# Mutating a nanobody against a YjgF-like protein

## The starting design

The target was a YjgF-like protein from Wallemia mellicola, and the binder was a nanobody of 119 residues.

Target sequence: MASLQYVADSSEYDNFARSNFNYSQGVKLGNGIVKCSGQGGWEDNGDLAGKDTSEQIEKAFKNVDRVLRKAGCNGWQDVYSVRSYHVELKKYLDKFVEVFKQWTPNHQPIWTCIGVTELGAPNMNVEIEVEAYNKNA

Starting nanobody: QVQLQESGGGLVQAGGSLRLSCAASGSTSMIIGMGWYRQAPGKLRELVAAINFDGNPKYADSVKGRFTISRDNAKNTVYLQMNSLKAEDTAVYYCNARLIFLVPGNDYWGQGTQVTVSS

Residues are numbered sequentially along each chain, not by an antibody scheme. All structures here were computed, so every effect on binding is a prediction rather than a measurement.

The nanobody engaged the target with all three CDR loops. M30 and I32 of CDR1 and F53 of CDR2 rested on a helical patch formed by target E12, N15, F16 and F21. In CDR3, R98 made a salt bridge to target E12, and I100 lay against target Y13, F16, F21 and G46. Binder residues 101 to 104 followed a target loop, with backbone hydrogen bonds to its G46 and L48.

Each trial mutated the parent sequence, the best nanobody up to that point, and was compared with it.

## Trial 1: I32V

Binder I32 packed against target E12 and F16. Shortening it to valine was predicted to destabilize the complex, and the parent sequence was kept. The variant had no reliable pose, but isoleucine's extra carbon may have been needed to reach the target helix.

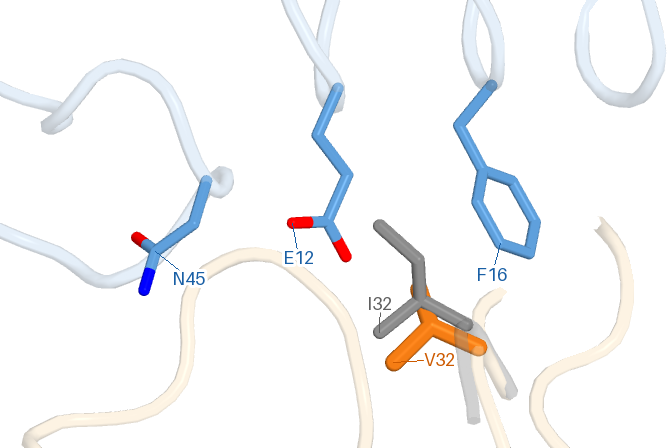
I32V near target E12, F16 and N45, with the old side chain in gray, the new one in orange and target residues in blue. Dashes in these pictures mark polar contacts in a single prediction; the text goes by what most predictions agree on, which may be fewer bonds.

## Trial 2: N52M, F53Q and V103Q

In CDR2, N52 grazed target E12, and F53 lay on target N15 and F16. In CDR3, V103 met target L48, G50 and K51. The three mutations were predicted to destabilize the complex greatly and were discarded. No dependable binding geometry emerged. Replacing two hydrophobic side chains with polar glutamine may have cost packing, although no mutation could be singled out.

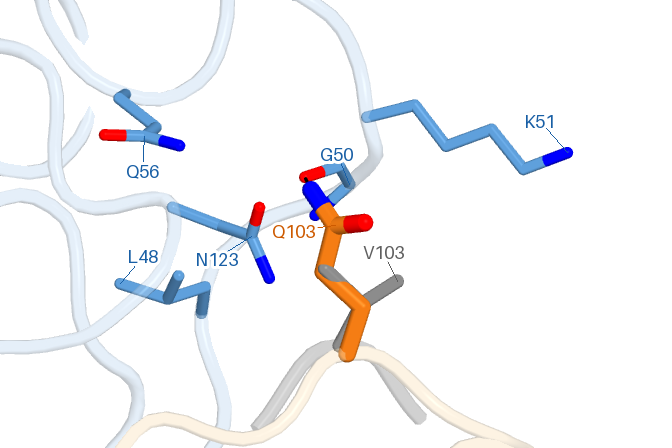
V103Q beside target L48, G50, K51, Q56 and N123.

## Trial 3: S29H, F101Y and P104F

Binder S29 brushed target F16, N20 and F21, and P104 rested on target D47. F101 sat among target Y13, W42, L48 and A121 while bonding to the G46 backbone. A large predicted destabilization ruled this variant out, and its placement was uncertain. All three side chains had grown, so crowding was one possible cause.

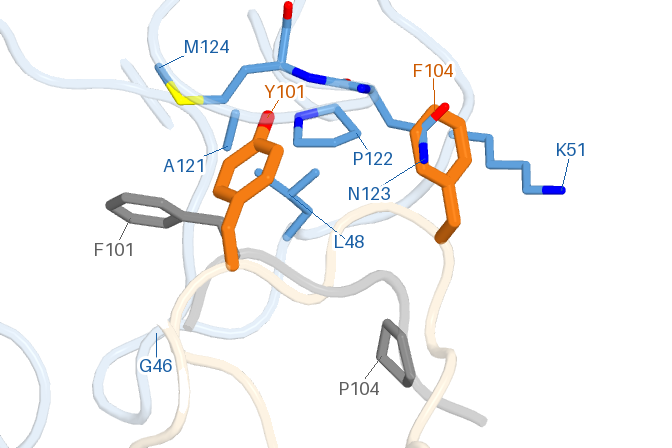
F101Y and P104F laid onto the parent's pose, near target G46, L48, K51 and A121 to M124.

## Trial 4: S29L and V103P

Binder S29 had only marginal contacts around target N20, whereas V103 packed on target L48, G50 and K51. This pair was predicted to stabilize the complex and became the parent sequence.

L29 made a hydrogen bond to target N20 through its backbone, and P103 retained only target K51. Binder N52 and F53 gained packing on target E12, and the F53 backbone bonded to it, while F101 lost target L48. These scattered changes suggested that the nanobody had settled differently, perhaps because proline restricts the CDR3 backbone. Neither mutation was tested alone.

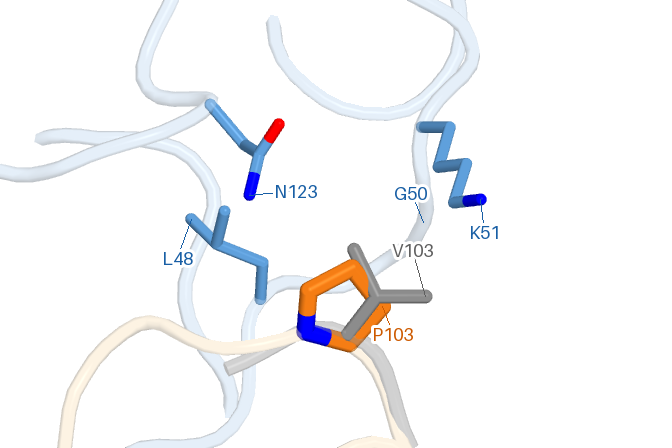
V103P with target L48, G50, K51 and N123.

## Trial 5: L29V, I31V and I100W

In CDR1, L29 held its backbone bond to target N20, and I31 skimmed target F16 and N20. I100 of CDR3 fitted against target Y13, F16, F21 and G46. The complex was predicted to be far less stable, so none of the mutations was retained. Without a trustworthy pose the cause stayed open, though tryptophan may have been too large for a space lined by three aromatic rings.

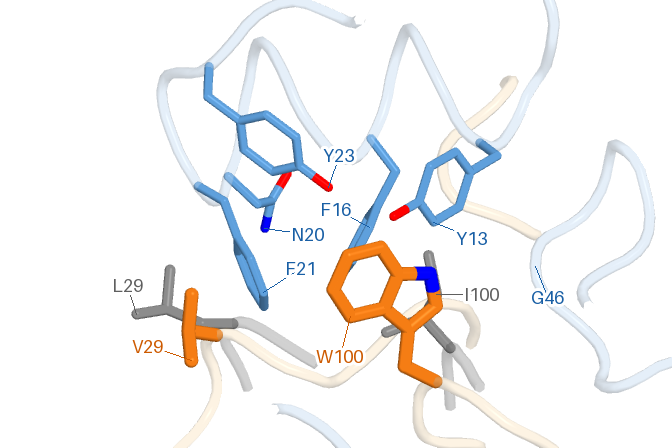
I100W and L29V near target Y13, F16, N20, F21, Y23 and G46.

## Trial 6: F53L, I100D and P104T

Binder F53 now covered target E12, N15, F16, S19 and N20. I100 occupied the aromatic patch, and P104 lightly touched target D47 and L48. Together the mutations were predicted to destabilize the complex severely, and they were dropped. The variant could not be placed with confidence. Burying aspartate's charge among aromatic rings was a plausible penalty, but the other mutations may have contributed.

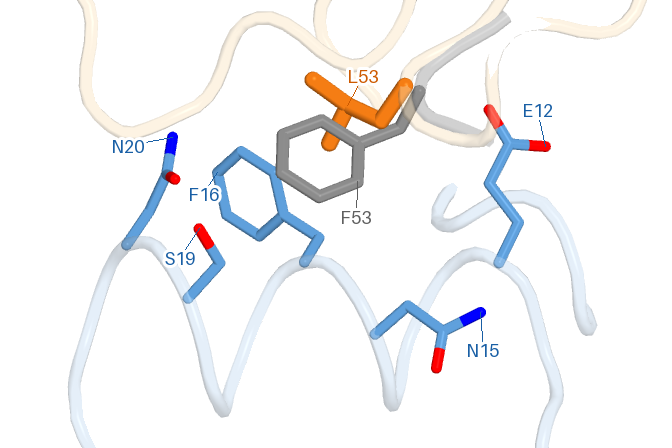
F53L laid onto the parent's pose, beside target E12, N15, F16, S19 and N20.

## Trial 7: I32A, F53R and F101I

Binder I32 and F53 shared target E12 and F16, while F101 packed on target Y13, W42 and A121. The prediction was a much less stable complex with no settled pose, leaving the parent sequence in place. Three hydrophobic contacts had been altered at once. Alanine probably worsened the shortfall suspected with I32V, but its share was unknown.

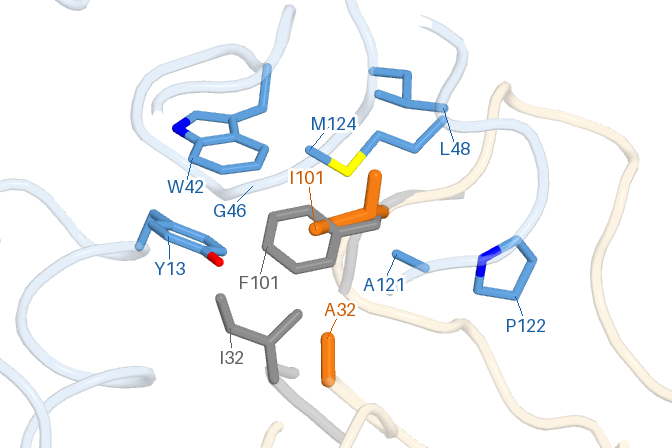
F101I and I32A, shown with target Y13, W42, G46, L48, A121, P122 and M124.

## Trial 8: F53Y

The ring of binder F53 spanned the target helix from E12 to N20. Adding a hydroxyl was predicted to destabilize the complex, so phenylalanine stayed. Y53 kept the backbone bond to target E12 and gained a hydrogen bond to target N20, but no longer packed on E12. The new bond may not have repaid the lost packing and the cost of stripping water from the hydroxyl.

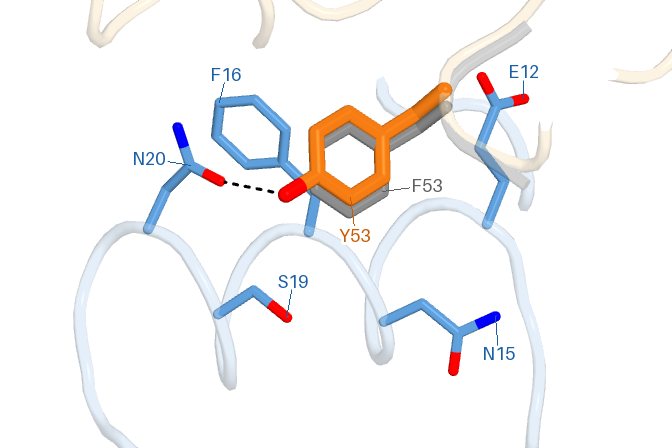
F53Y against target E12, N15, F16, S19 and N20.

## Trial 9: I100V

Binder I100 touched target Y13, F16, F21 and G46. Valine was predicted to stabilize the complex and entered the parent sequence. V100 packed only on target Y13 and F16, but neighboring F101 now reached target F21. The smaller side chain may have let CDR3 seat more comfortably while remaining hydrophobic. The same shortening had been unfavorable at position 32, so its effect depended on the surroundings.

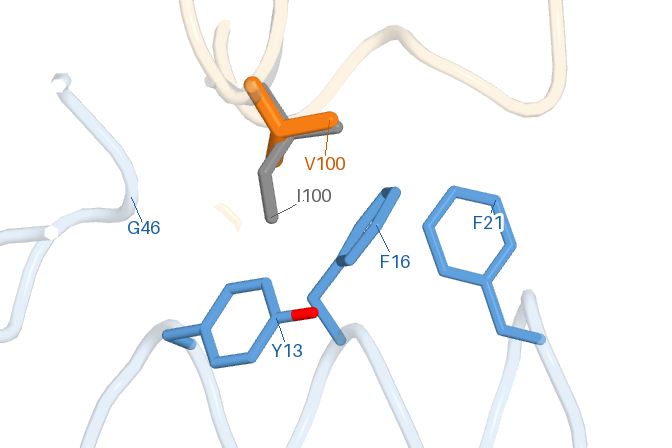
I100V among target Y13, F16, F21 and G46.

## Trial 10: F101D

Binder F101 lay in a pocket of target Y13, F21, W42, L48, A121 and M124. Aspartate was predicted to destabilize the complex sharply and was rejected. No credible pose remained. A short, charged side chain would probably leave this nonpolar pocket underfilled and lose its hydration with little in return.

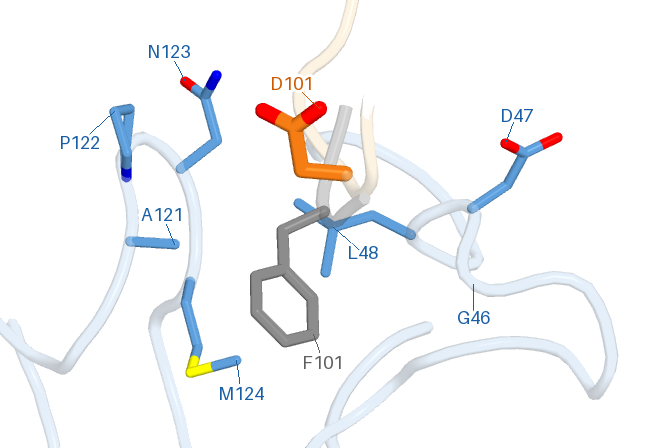
F101D laid onto the parent's pose, near target G46 to L48 and A121 to M124.

## Trial 11: R98Y

Binder R98 formed salt bridges with target E12 and D47 and a hydrogen bond to the target N45 backbone. Tyrosine brought a large predicted destabilization, and arginine was kept. The variant's position was unresolved, but a neutral ring could not have replaced a positive charge linking two acidic residues.

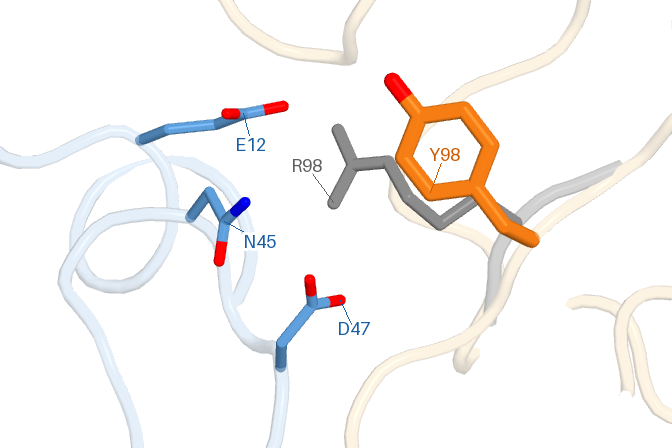
R98Y laid onto the parent's pose, with target E12, N45 and D47.

## Trial 12: F53Y and V100P

Binder F53 lay along the target helix, and V100 met target Y13 and F16. This combination was predicted to destabilize the complex markedly and was set aside. It yielded no reliable pose. F53Y had already been unfavorable alone, and proline may have compounded the loss by distorting CDR3 just ahead of its backbone bonds to the target.

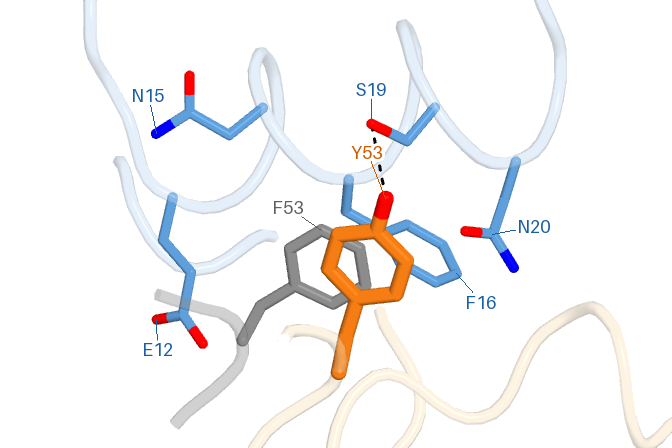
F53Y near target E12, N15, F16, S19 and N20.

## Trial 13: P103Y

Binder P103 packed only against target K51. Predicted to stabilize the complex, tyrosine was carried forward. Y103 spread over target L48, G50, K51 and D52 and made a hydrogen bond to target Q56. Its broad ring and polar tip probably suited this partly polar surface, adding a bond while extending the packing.

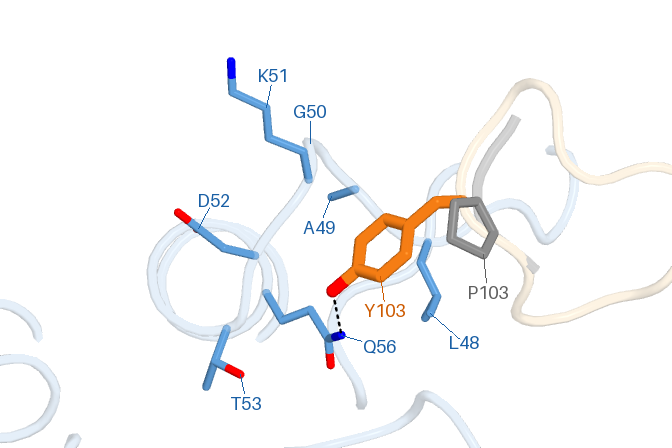
P103Y beside target L48 to T53 and Q56.

## Trial 14: P104N

Binder P104 made only glancing contact with target D47, L48 and G50. Asparagine was predicted to destabilize the complex and was not adopted. N104 found no persistent partner, F101 lost target M124, and Y103 lost its bond to target Q56. Proline's rigidity had probably helped hold its neighbors in position.

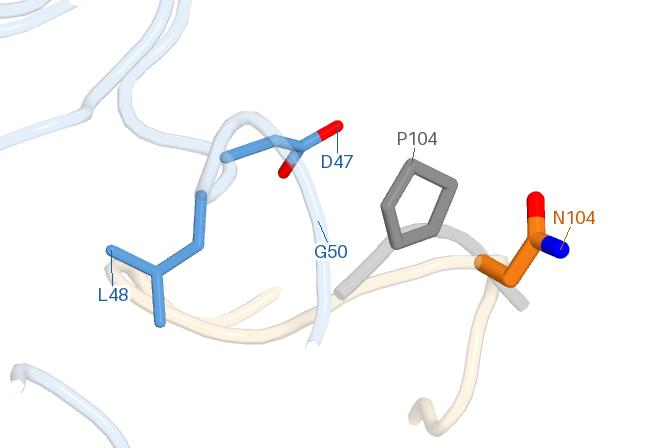
P104N near target D47, L48 and G50.

## Trial 15: M30Y

Binder M30 rested on target F21. Tyrosine left the predicted stability essentially unchanged, so the parent sequence stood. Y30 also packed on target F21, while F101 lost target M124. Either side chain apparently covered the target's ring adequately.

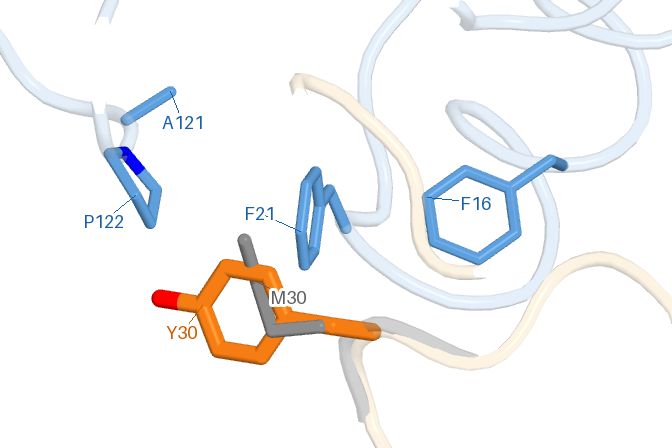
M30Y with target F16, F21, A121 and P122.

## Trial 16: L29F

Binder L29 bonded to target N20 through its backbone. Phenylalanine was predicted neither to stabilize nor to destabilize the complex appreciably, and leucine remained. F29 preserved the bond and added packing on target F21. The contacts did not explain why this brought no benefit.

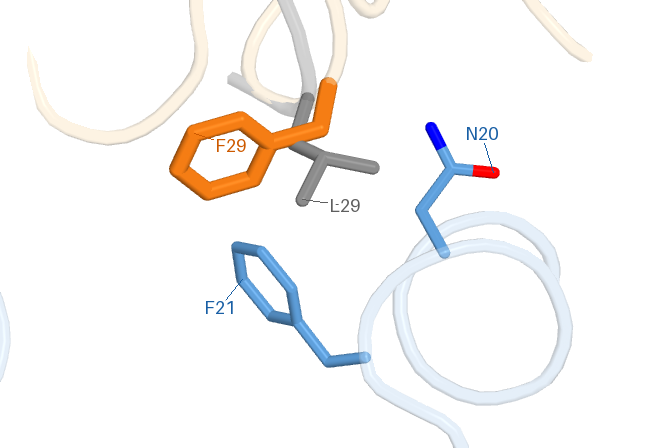
L29F next to target N20 and F21.

## Trial 17: R98Y and F101G

Binder R98 engaged target E12 and the N45 backbone, and F101 filled the pocket around target Y13 and W42. The pair was predicted to destabilize the complex heavily and was abandoned, with no convincing pose. Glycine would have emptied the pocket, but R98Y alone had already caused a large loss, so glycine's effect could not be separated.

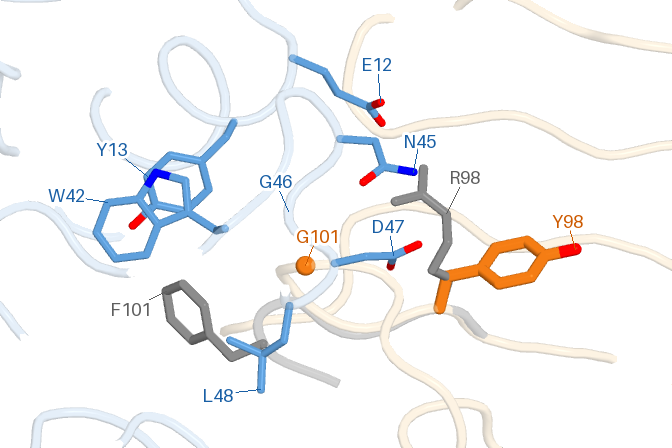
F101G and R98Y laid onto the parent's pose, near target E12, Y13, W42 and N45 to L48.

## Trial 18: M30Y, F101L and L102S

Binder M30 touched target F21, F101 occupied the nonpolar pocket, and L102 bonded to the target L48 backbone. These mutations were predicted to stabilize the complex, and all three were kept.

Y30 still met target F21, and S102 preserved the backbone bond. L101 retained target Y13, W42, L48, A121 and the G46 bond, giving up F21 and M124. V100 gained target F21 and G46, and P104 packed on target D47. Leucine may have let the loop settle closer, while serine removed hydrophobic bulk that had made no packing contact. M30Y had been neutral alone, which pointed toward the CDR3 pair without distinguishing between them.

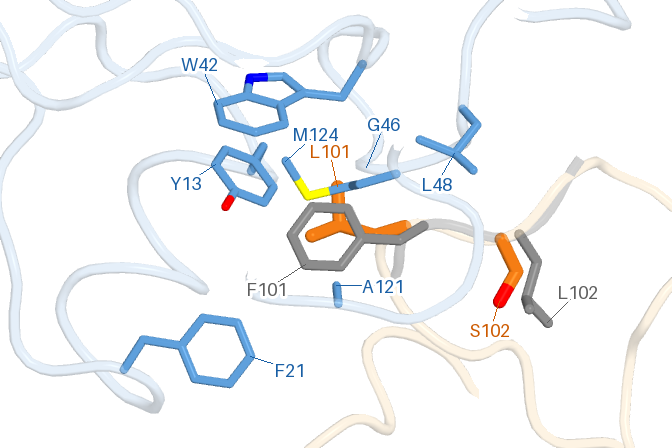
F101L and L102S among target Y13, F21, W42, G46, L48, A121 and M124.

## The final design

The best design came from trial 18 and differed from the start by S29L, M30Y, I100V, F101L, L102S and V103Y. Its complex was predicted to be far more stable, with a confidently modeled interface.

Final nanobody: QVQLQESGGGLVQAGGSLRLSCAASGSTLYIIGMGWYRQAPGKLRELVAAINFDGNPKYADSVKGRFTISRDNAKNTVYLQMNSLKAEDTAVYYCNARLVLSYPGNDYWGQGTQVTVSS

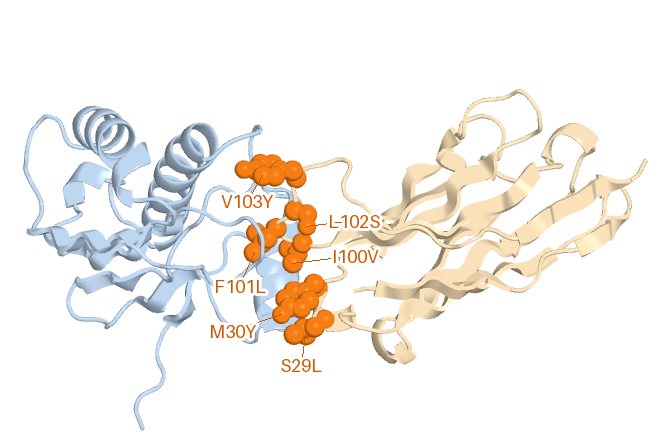
The final complex, with the target in pale blue, the binder in pale orange and side chains that differ from the start as orange spheres.

## What this target wants from a binder

The predictions favored a CDR3 that paired its backbone with target G46 and L48, with arginine at binder position 98 bridging target E12 and D47. Position 100 suited a small hydrophobic residue, valine, against target Y13 and F16. The pocket around target W42 accepted phenylalanine or leucine at 101, and serine sufficed at 102. Tyrosine at 103 covered the target loop and reached Q56, probably steadied by proline at 104.

Against the target helix, the predictions preferred isoleucine at binder position 32 and phenylalanine at 53. Positions 29 and 30 were more forgiving, accepting leucine or phenylalanine and methionine or tyrosine, respectively.

The changes to avoid, by these predictions, were replacing R98 with tyrosine, putting aspartate into the pocket at 101, shortening I32, adding a hydroxyl to F53 and loosening the loop at P104. Tryptophan, aspartate and proline at 100 also looked unpromising, although each was tried only alongside other mutations.